# Reshaping a nanobody against 4-oxalocrotonate tautomerase

Target, 4-oxalocrotonate tautomerase: MPHVIVKMIEGRSEEQKQALTAEVTKAVMTALGSAESSVSVAIQDFPRDAWTDKVYVPDIQGQPELVYKKPGYDPFK

Starting nanobody, numbered sequentially rather than by an antibody scheme: QVQLQESGGGLVQAGGSLRLSCAASGSSISGAIVGWYRQAPGKQREFVAISLESMIAYAGSVKGRFTISRDNAKNTVYLQMNSLEPEDTAVYYCNVLIDGRDYWGQGTQVTVSA

Predicted complex (target, then binder):
């Protein structure tokens, strides 16, 4: 049962979040063959000034073996 | 073999309406994800509308003006387009996800004149 968590910097509209949710659900069903009912999507907003400490460090830098596509940015450079 | 045939495109004046149809054959669309995408010249294909069993979503630029629907008995997907604007000019593509596979129509041209 895939559960997708999208962490992003705040400022996106509800329309954008609904569109993102629908497209992510479809992508999971296509790639994994999952039933729609088995897919859940959560969206979590962060203030821009919290991004490095709350997301980049713990999730991206701190868990490199889980990162299947790396960001093209580095907040410490 | 799943085939999608789009119809209902054409030339319309700004403020007008069109209804696009996408008739599916070779498999039922019951329980399928259905959607519409569009591509204007020189631009990337963009999301317009999608219908899952649990939700329907629209691009912000068409919300309140466009409505996706389906008739499972006719195996057909629709896009009702109201209050059309010149910026809606594009080739519109029907998309259906059945049994983990995407199927796409050939596209139908919509042209909105000022």
């Amino acid at each position: 049962m895939p559960h997708v968590i999208v962490k992003m910097i705040e400022g996106r509209s509800e329309e954008q979040k609904q569109a993102l949710t629908a497209e992510v659900t479809k992508a999971v069903m296509t790639a994994l063959g999952s039933a729609e009912s088995s897919v859940s999507v959560a969206i979590q907003d962060f203030p821009r000034d919290a991004w490095t400490d709350k997301v980049y460090v713990p999730d991206i830098q701190g868990q490199p073996e889980l990162v299947y596509k790396k960001p093209g940015y580095d907040p410490f450079k | 073999q799943v085939q999608l045939q789009e119809s209902g495109g054409g030339l319309v004046q700004a403020g007008g309406s069109l209804r696009l149809s996408c008739a599916a054959s070779g498999s039922s669309i019951s329980g399928a994800i259905v959607g519409w995408y569009r591509q204007a010249p020189g631009k990337q294909r963009e999301f317009v509308a999608i219908s899952l069993e649990s939700m329907i979503a629209y691009a912000g630029s068409v919300k309140g003006r466009f409505t996706i629907s389906r008739d499972n008995a006719k195996n057909t997907v629709y896009l009702q387009m109201n209050s059309l604007e010149p910026e809606d000019t594009a080739v519109y593509y029907c998309n259906v996800l059945i049994d983990g596979r995407d199927y796409w129509g050939q596209g139908t041209q919509v042209t909105v004149s000022a």

The nanobody starts against the target's helical stretch from Glu15 to Met29 and nearby Glu36, using its three CDR loops and some framework residues. Every structure here is modelled, and every binding effect is computed from those models rather than measured. Each round alters the running best, and only predicted improvements are carried forward.

## Round 1

Problem: Binder Glu53, in CDR2, makes a backbone hydrogen bond to target Glu36, placing like charges close together. Which direction does predicted binding move with p.Glu53Asp?

Solution: Nowhere; it stays about flat. Asp53 keeps the bond and the negative charge, so any repulsion probably remains.

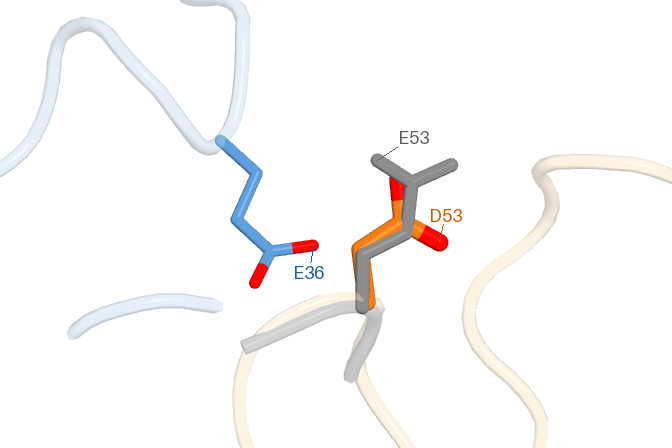
Binder p.Glu53Asp beside target Glu36, with the old side chain gray, the new one orange and target residues blue. The close-ups each come from a single predicted structure, whose polar contacts are dashed; some don't hold up in repeat predictions, and the text doesn't count them.

## Round 2

Problem: In CDR2, Leu52 packs against target Ala22, Thr25 and Glu36, and Ala57 against Gln18. CDR3's Gly100 grazes target Met29 and Thr30. Assume p.Leu52Met/p.Ala57Pro/p.Gly100Asn is introduced. Is binding predicted to drop?

Solution: No, it is predicted to rise, making this the running best. Met52 and Pro57 keep their predecessors' partners. Asn100 hydrogen-bonds to the target backbone at Met29 and Ser34 and packs against Met29 and Gly33. That anchor may outweigh the contacts lost from binder Ile50 to Lys26, Met55 to Ala22, and Asp102's salt bridge to Lys26, though no substitution is isolated.

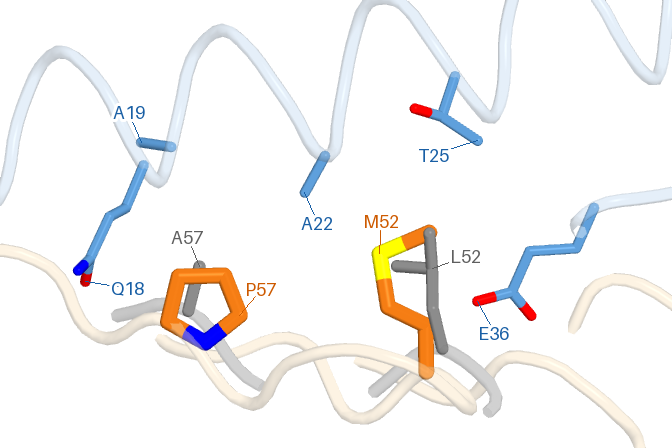
Binder p.Leu52Met/p.Ala57Pro near target Gln18, Ala22, Thr25 and Glu36.

## Round 3

Problem: CDR2's Met55 rests on target Gln18 and Thr21, Pro57 on Gln18, and Asn100 bonds to the target backbone. What happens to predicted binding with p.Met55Pro/p.Pro57Ala/p.Asn100Ala?

Solution: It gets much weaker, and no reliable pose emerges. Alanine cannot make Asn100's side-chain bonds, and moving the proline may bend CDR2 differently; either could contribute.

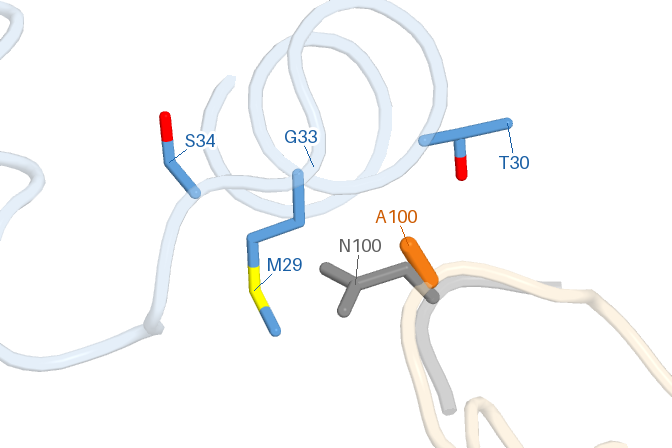
Binder p.Asn100Ala near target Met29, Thr30, Gly33 and Ser34.

## Round 4

Problem: In CDR2, Ile50 touches target Ala22, Ser54 bonds to Glu36 through backbone and side chain, and Tyr58 skims Glu15. Good or bad for predicted binding: p.Ile50Val/p.Ser54Val/p.Tyr58Ser?

Solution: Bad. Val50, Val54 and Ser58 only brush target Glu23, Glu36 and Glu15, respectively. Losing serine's hydrogen bonds is a plausible cause, although the three changes come together.

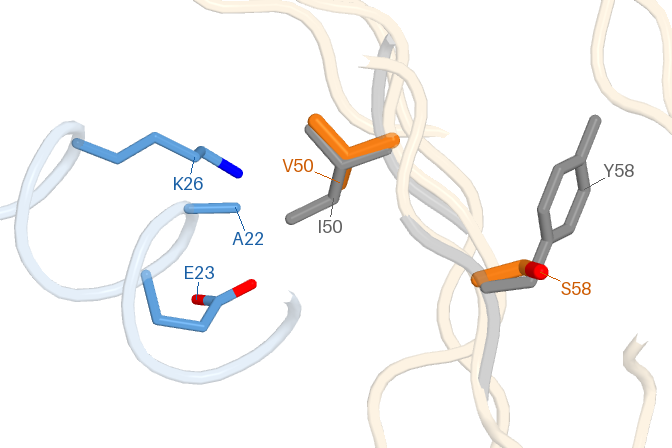
Binder p.Ile50Val/p.Tyr58Ser, with target Ala22, Glu23 and Lys26.

## Round 5

Problem: Binder Ile50 sits against target Ala22. Which way does predicted binding move with p.Ile50Lys?

Solution: Sharply downward, with no dependable pose. A long, charged side chain probably fits poorly against alanine's methyl group and near the target's positive Lys26.

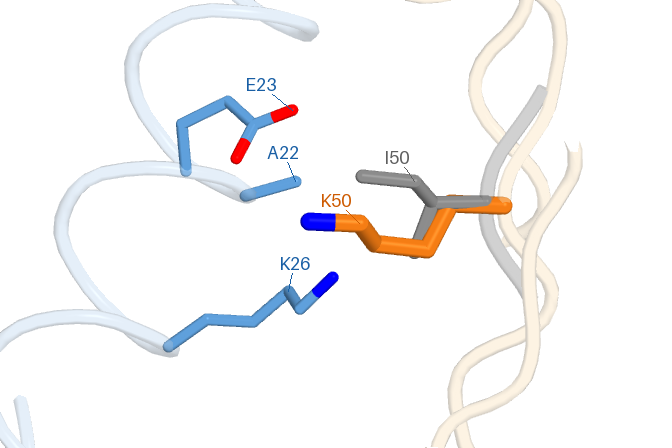
Binder p.Ile50Lys laid onto the earlier pose, near target Ala22, Glu23 and Lys26.

## Round 6

Problem: Binder Met52 lies against target Ala22, Thr25 and Glu36, while Asn100 holds the backbone of Met29 and Ser34. Suppose p.Met52Leu/p.Asn100Ala is introduced. Is binding predicted to drop?

Solution: Yes, steeply, and the model finds no convincing placement. Leucine made the same contacts as Met52 in the starting design, and round 3 also removed Asn100, so suspicion falls on the alanine without proving the case.

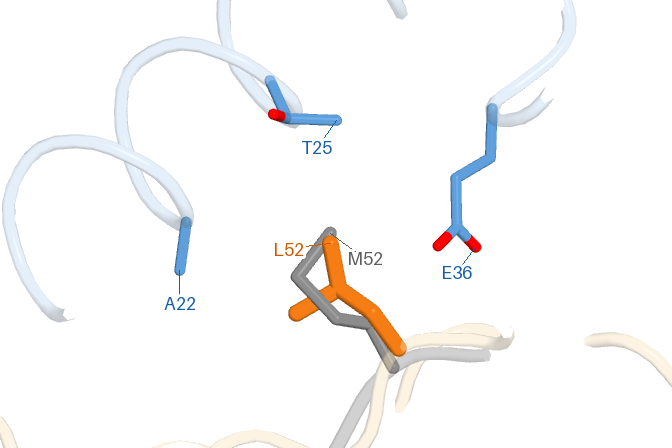
Binder p.Met52Leu near target Ala22, Thr25 and Glu36.

## Round 7

Problem: Binder Tyr58 only just reaches target Glu15. What happens to predicted binding if we go with p.Tyr58Leu?

Solution: Nothing really, so the running best stands. Leu58 is equally peripheral, suggesting the aromatic ring adds little to this interface.

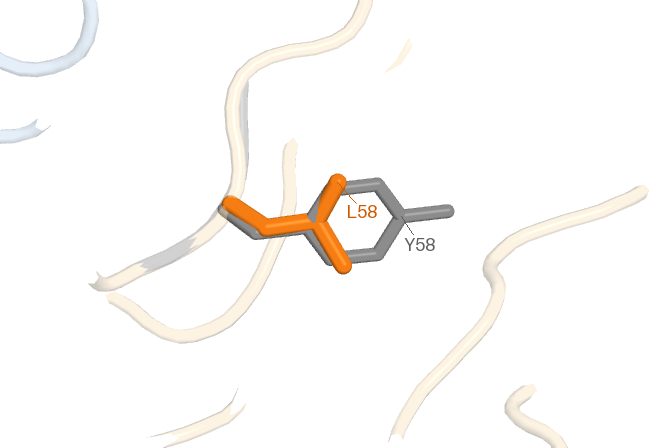
Binder p.Tyr58Leu, with no target residue close enough to draw.

## Round 8

Problem: Binder Glu53 still sits beside the like-charged target Glu36, and CDR3's Asn95 hydrogen-bonds to target Lys26. Is p.Glu53Asn/p.Asn95Asp good or bad for predicted binding?

Solution: Good; this becomes the running best. Neutral Asn53 retains the backbone bond and adds a hydrogen bond and packing with Glu36. Asp95 forms a salt bridge with Lys26. Removing a repulsion and adding an attraction could both help, and their shares are unknown.

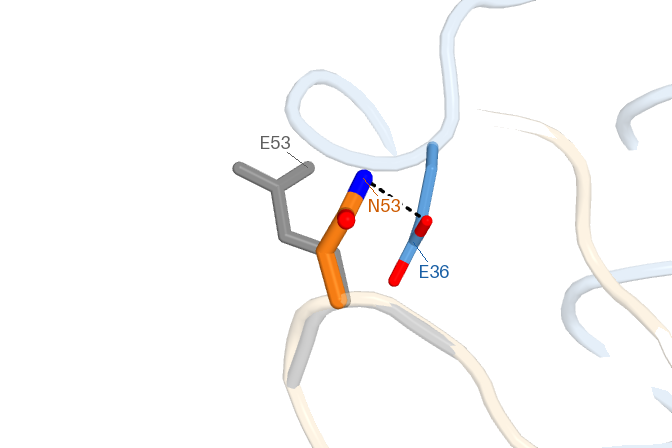
Binder p.Glu53Asn beside target Glu36.

## Round 9

Problem: Binder Ser54 bonds to target Glu36, Pro57 meets Gln18, and CDR3's Asp102 has only a glancing contact with Lys26. Where does predicted binding go with p.Ser54Gly/p.Pro57Leu/p.Asp102Tyr?

Solution: Far downward, leaving no trustworthy pose. Losing serine's hydroxyl and proline's rigidity may loosen CDR2, while tyrosine replaces a negative charge near Lys26 with bulk. The effects cannot be separated.

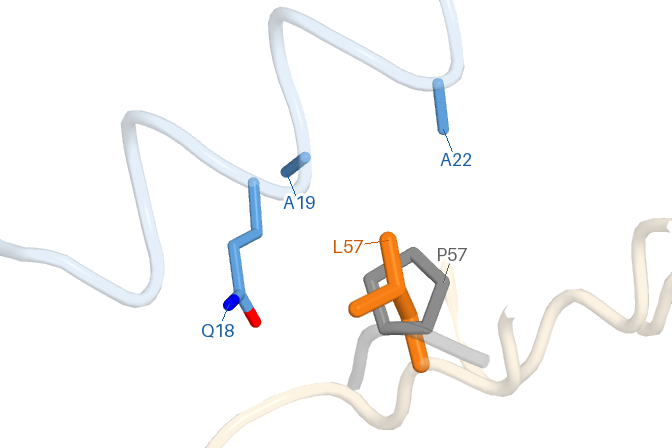
Binder p.Pro57Leu near target Gln18, Ala19 and Ala22.

## Round 10

Problem: Binder Met55 and Pro57 both press on target Gln18, with Met55 also reaching Thr21. Assume p.Met55Leu/p.Pro57His is introduced. Is binding predicted to fall?

Solution: Yes, greatly, with no reliable docking. Leucine remains hydrophobic but is branched, and histidine is bulkier than proline and frees the backbone. Either might spoil the fit against the helix.

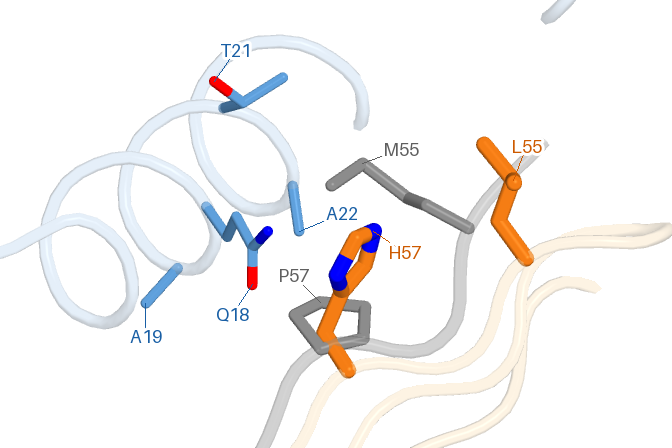
Binder p.Met55Leu/p.Pro57His near target Gln18, Ala19, Thr21 and Ala22.

## Round 11

Problem: The same binder pair, Met55 and Pro57, covers target Gln18 and Thr21. What happens to predicted binding with p.Met55Asn/p.Pro57His?

Solution: It gets far weaker, again without a settled pose. Both hydrophobic and polar replacements at 55 fare poorly alongside His57. That points toward the shared histidine, but both variants also lose methionine.

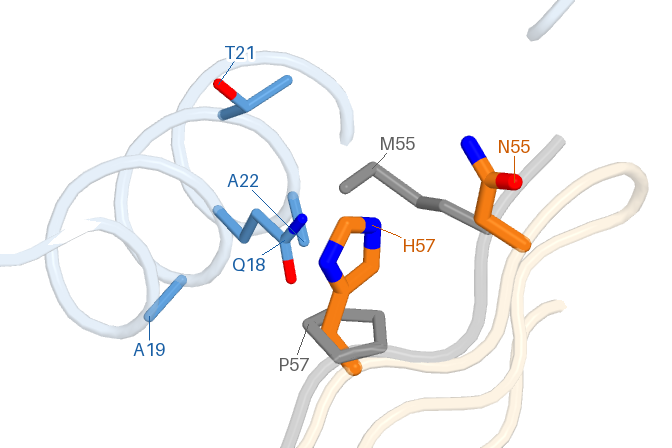
Binder p.Met55Asn/p.Pro57His laid onto the earlier pose, near target Gln18, Thr21 and Ala22.

## Round 12

Problem: Binder Ile50 still packs against target Ala22. Good or bad for predicted binding: p.Ile50Val alone?

Solution: Good, giving a new running best. Val50 keeps the Ala22 contact, and the binder's framework Phe47 now reaches target Glu23. Trimming one carbon may let the surfaces settle closer. Round 4's decline therefore more likely came from its other substitutions, although that background differed.

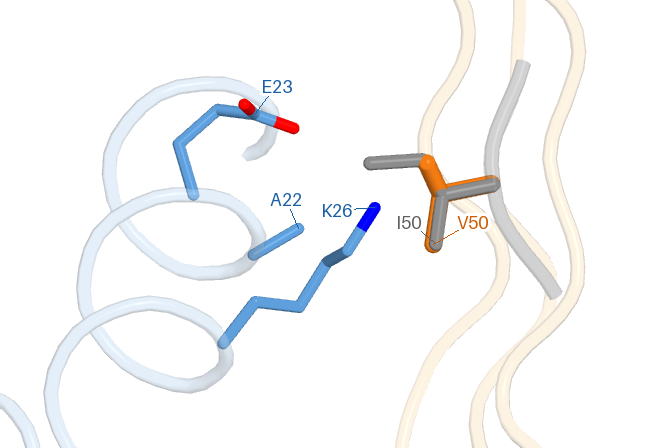
Binder p.Ile50Val near target Ala22, Glu23 and Lys26.

## Round 13

Problem: Binder Asn53 and Ser54 hydrogen-bond to target Glu36, and Asn100 to the backbone of Met29 and Ser34. Which direction does predicted binding take with p.Asn53Leu/p.Ser54Gly/p.Asn100Leu?

Solution: Steeply downward. Leu53 keeps the backbone bond and packs against Glu36 and Ser37, Gly54 has no lasting contact, and binder Met52 leaves Glu36. Leu100 still touches Met29 and Gly33. With side-chain hydrogen bonds gone at all three positions, packing alone appears insufficient.

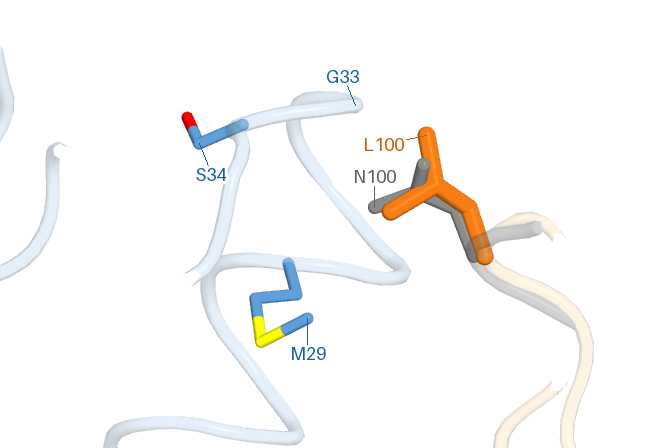
Binder p.Asn100Leu near target Met29, Gly33 and Ser34.

## Round 14

Problem: Binder Ser54 holds target Glu36 through both backbone and hydroxyl. Suppose p.Ser54Glu is introduced. Is binding predicted to drop?

Solution: Yes, it is predicted to drop. Glu54 makes no consistent target contact, and binder Asn100 stops packing against Met29. Like valine and glycine, glutamate lacks the hydroxyl that seems to suit Glu36, and its charge probably adds repulsion.

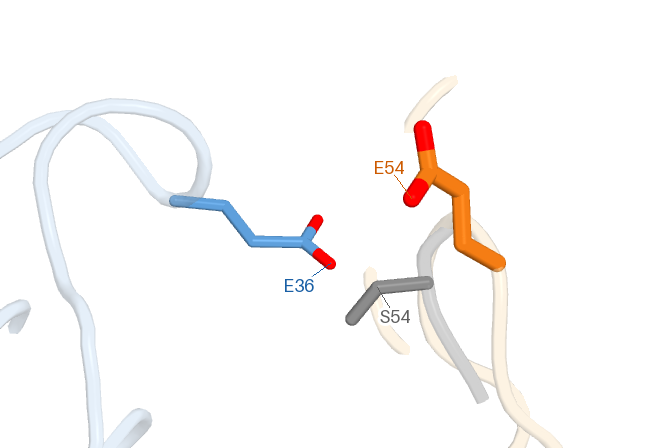
Binder p.Ser54Glu beside target Glu36.

## Round 15

Problem: In CDR3, Leu97 lies against target Lys26 and Thr30, while Asp102 grazes Lys26. What happens to predicted binding with p.Leu97Arg/p.Asp102Lys?

Solution: It weakens greatly, and no credible pose remains. Both substitutions bring positive charge toward Lys26, probably repelling it, and leucine's hydrophobic packing may be missed too.

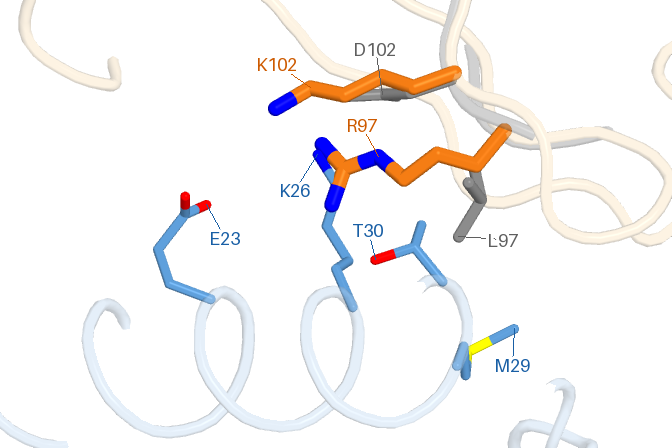
Binder p.Leu97Arg/p.Asp102Lys laid onto the earlier pose, near target Glu23, Lys26, Met29 and Thr30.

## Round 16

Problem: CDR1's Ile33 nestles against target Lys26, Met29 and Glu36. Is p.Ile33Leu good or bad for predicted binding?

Solution: Very bad. Leu33 touches the same residues, and binder Phe47 gains Ala22. However, Met52 loses Glu36, and Asn53 loses its side-chain bond and packing there. Leucine's different branching may shift neighbouring CDR2 out of position.

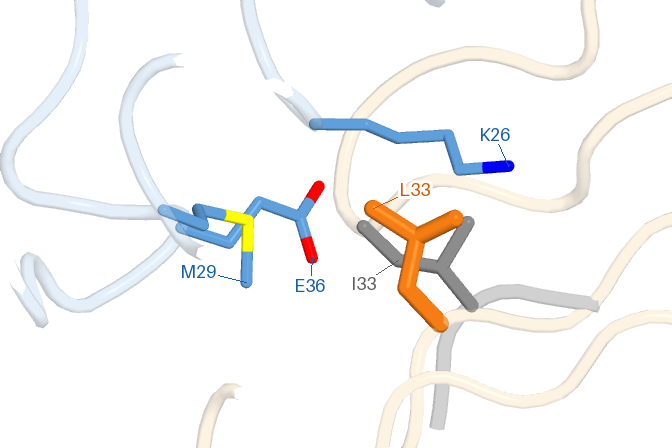
Binder p.Ile33Leu near target Lys26, Met29 and Glu36.

## The resulting design

The overall best comes from round 12 and carries p.Ile50Val/p.Leu52Met/p.Glu53Asn/p.Ala57Pro/p.Asn95Asp/p.Gly100Asn. It is predicted to bind far better than the starting nanobody, with moderate confidence in the modelled interface.

Final sequence: QVQLQESGGGLVQAGGSLRLSCAASGSSISGAIVGWYRQAPGKQREFVAVSMNSMIPYAGSVKGRFTISRDNAKNTVYLQMNSLEPEDTAVYYCDVLIDNRDYWGQGTQVTVSA

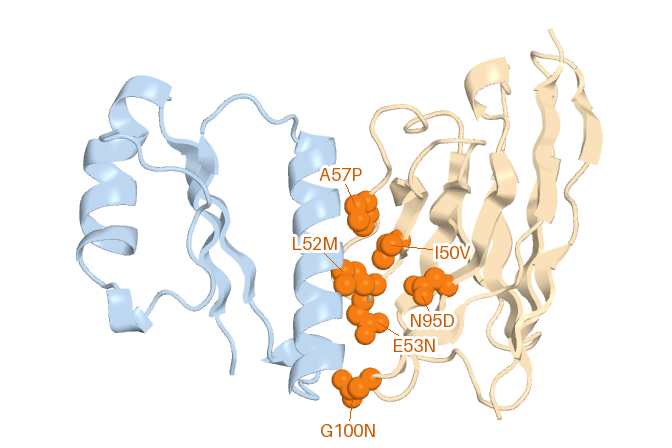
The final complex, with the target pale blue, the binder pale orange and side chains that differ from the start as orange spheres.

## What this target wants

The predictions favor neutral hydrogen-bond donors facing target Glu36, supplied by binder Asn53 and Ser54, and an amide at binder position 100 reaching the backbone of Met29 and Ser34. Target Lys26 pairs with the binder's negative Asp95. In the framework, Tyr37 bonds to target Glu23 and Lys26, and Lys63 forms a salt bridge with Glu15, though neither binder residue is varied.

Along the helix, the predictions favor closely fitted hydrophobic side chains on the binder: isoleucine at 33 and compact valine at 50, accompanied by Phe47, Met52, Met55, Pro57 and Leu97, whose individual contributions remain untested. Peripheral position 58 tolerates leucine.

They disfavor negative charge beside Glu36, positive charge near Lys26, trading the polar anchors for nonpolar residues, and replacing Met55 and Pro57 together. Even a swap as mild as leucine for Ile33 is predicted to be costly.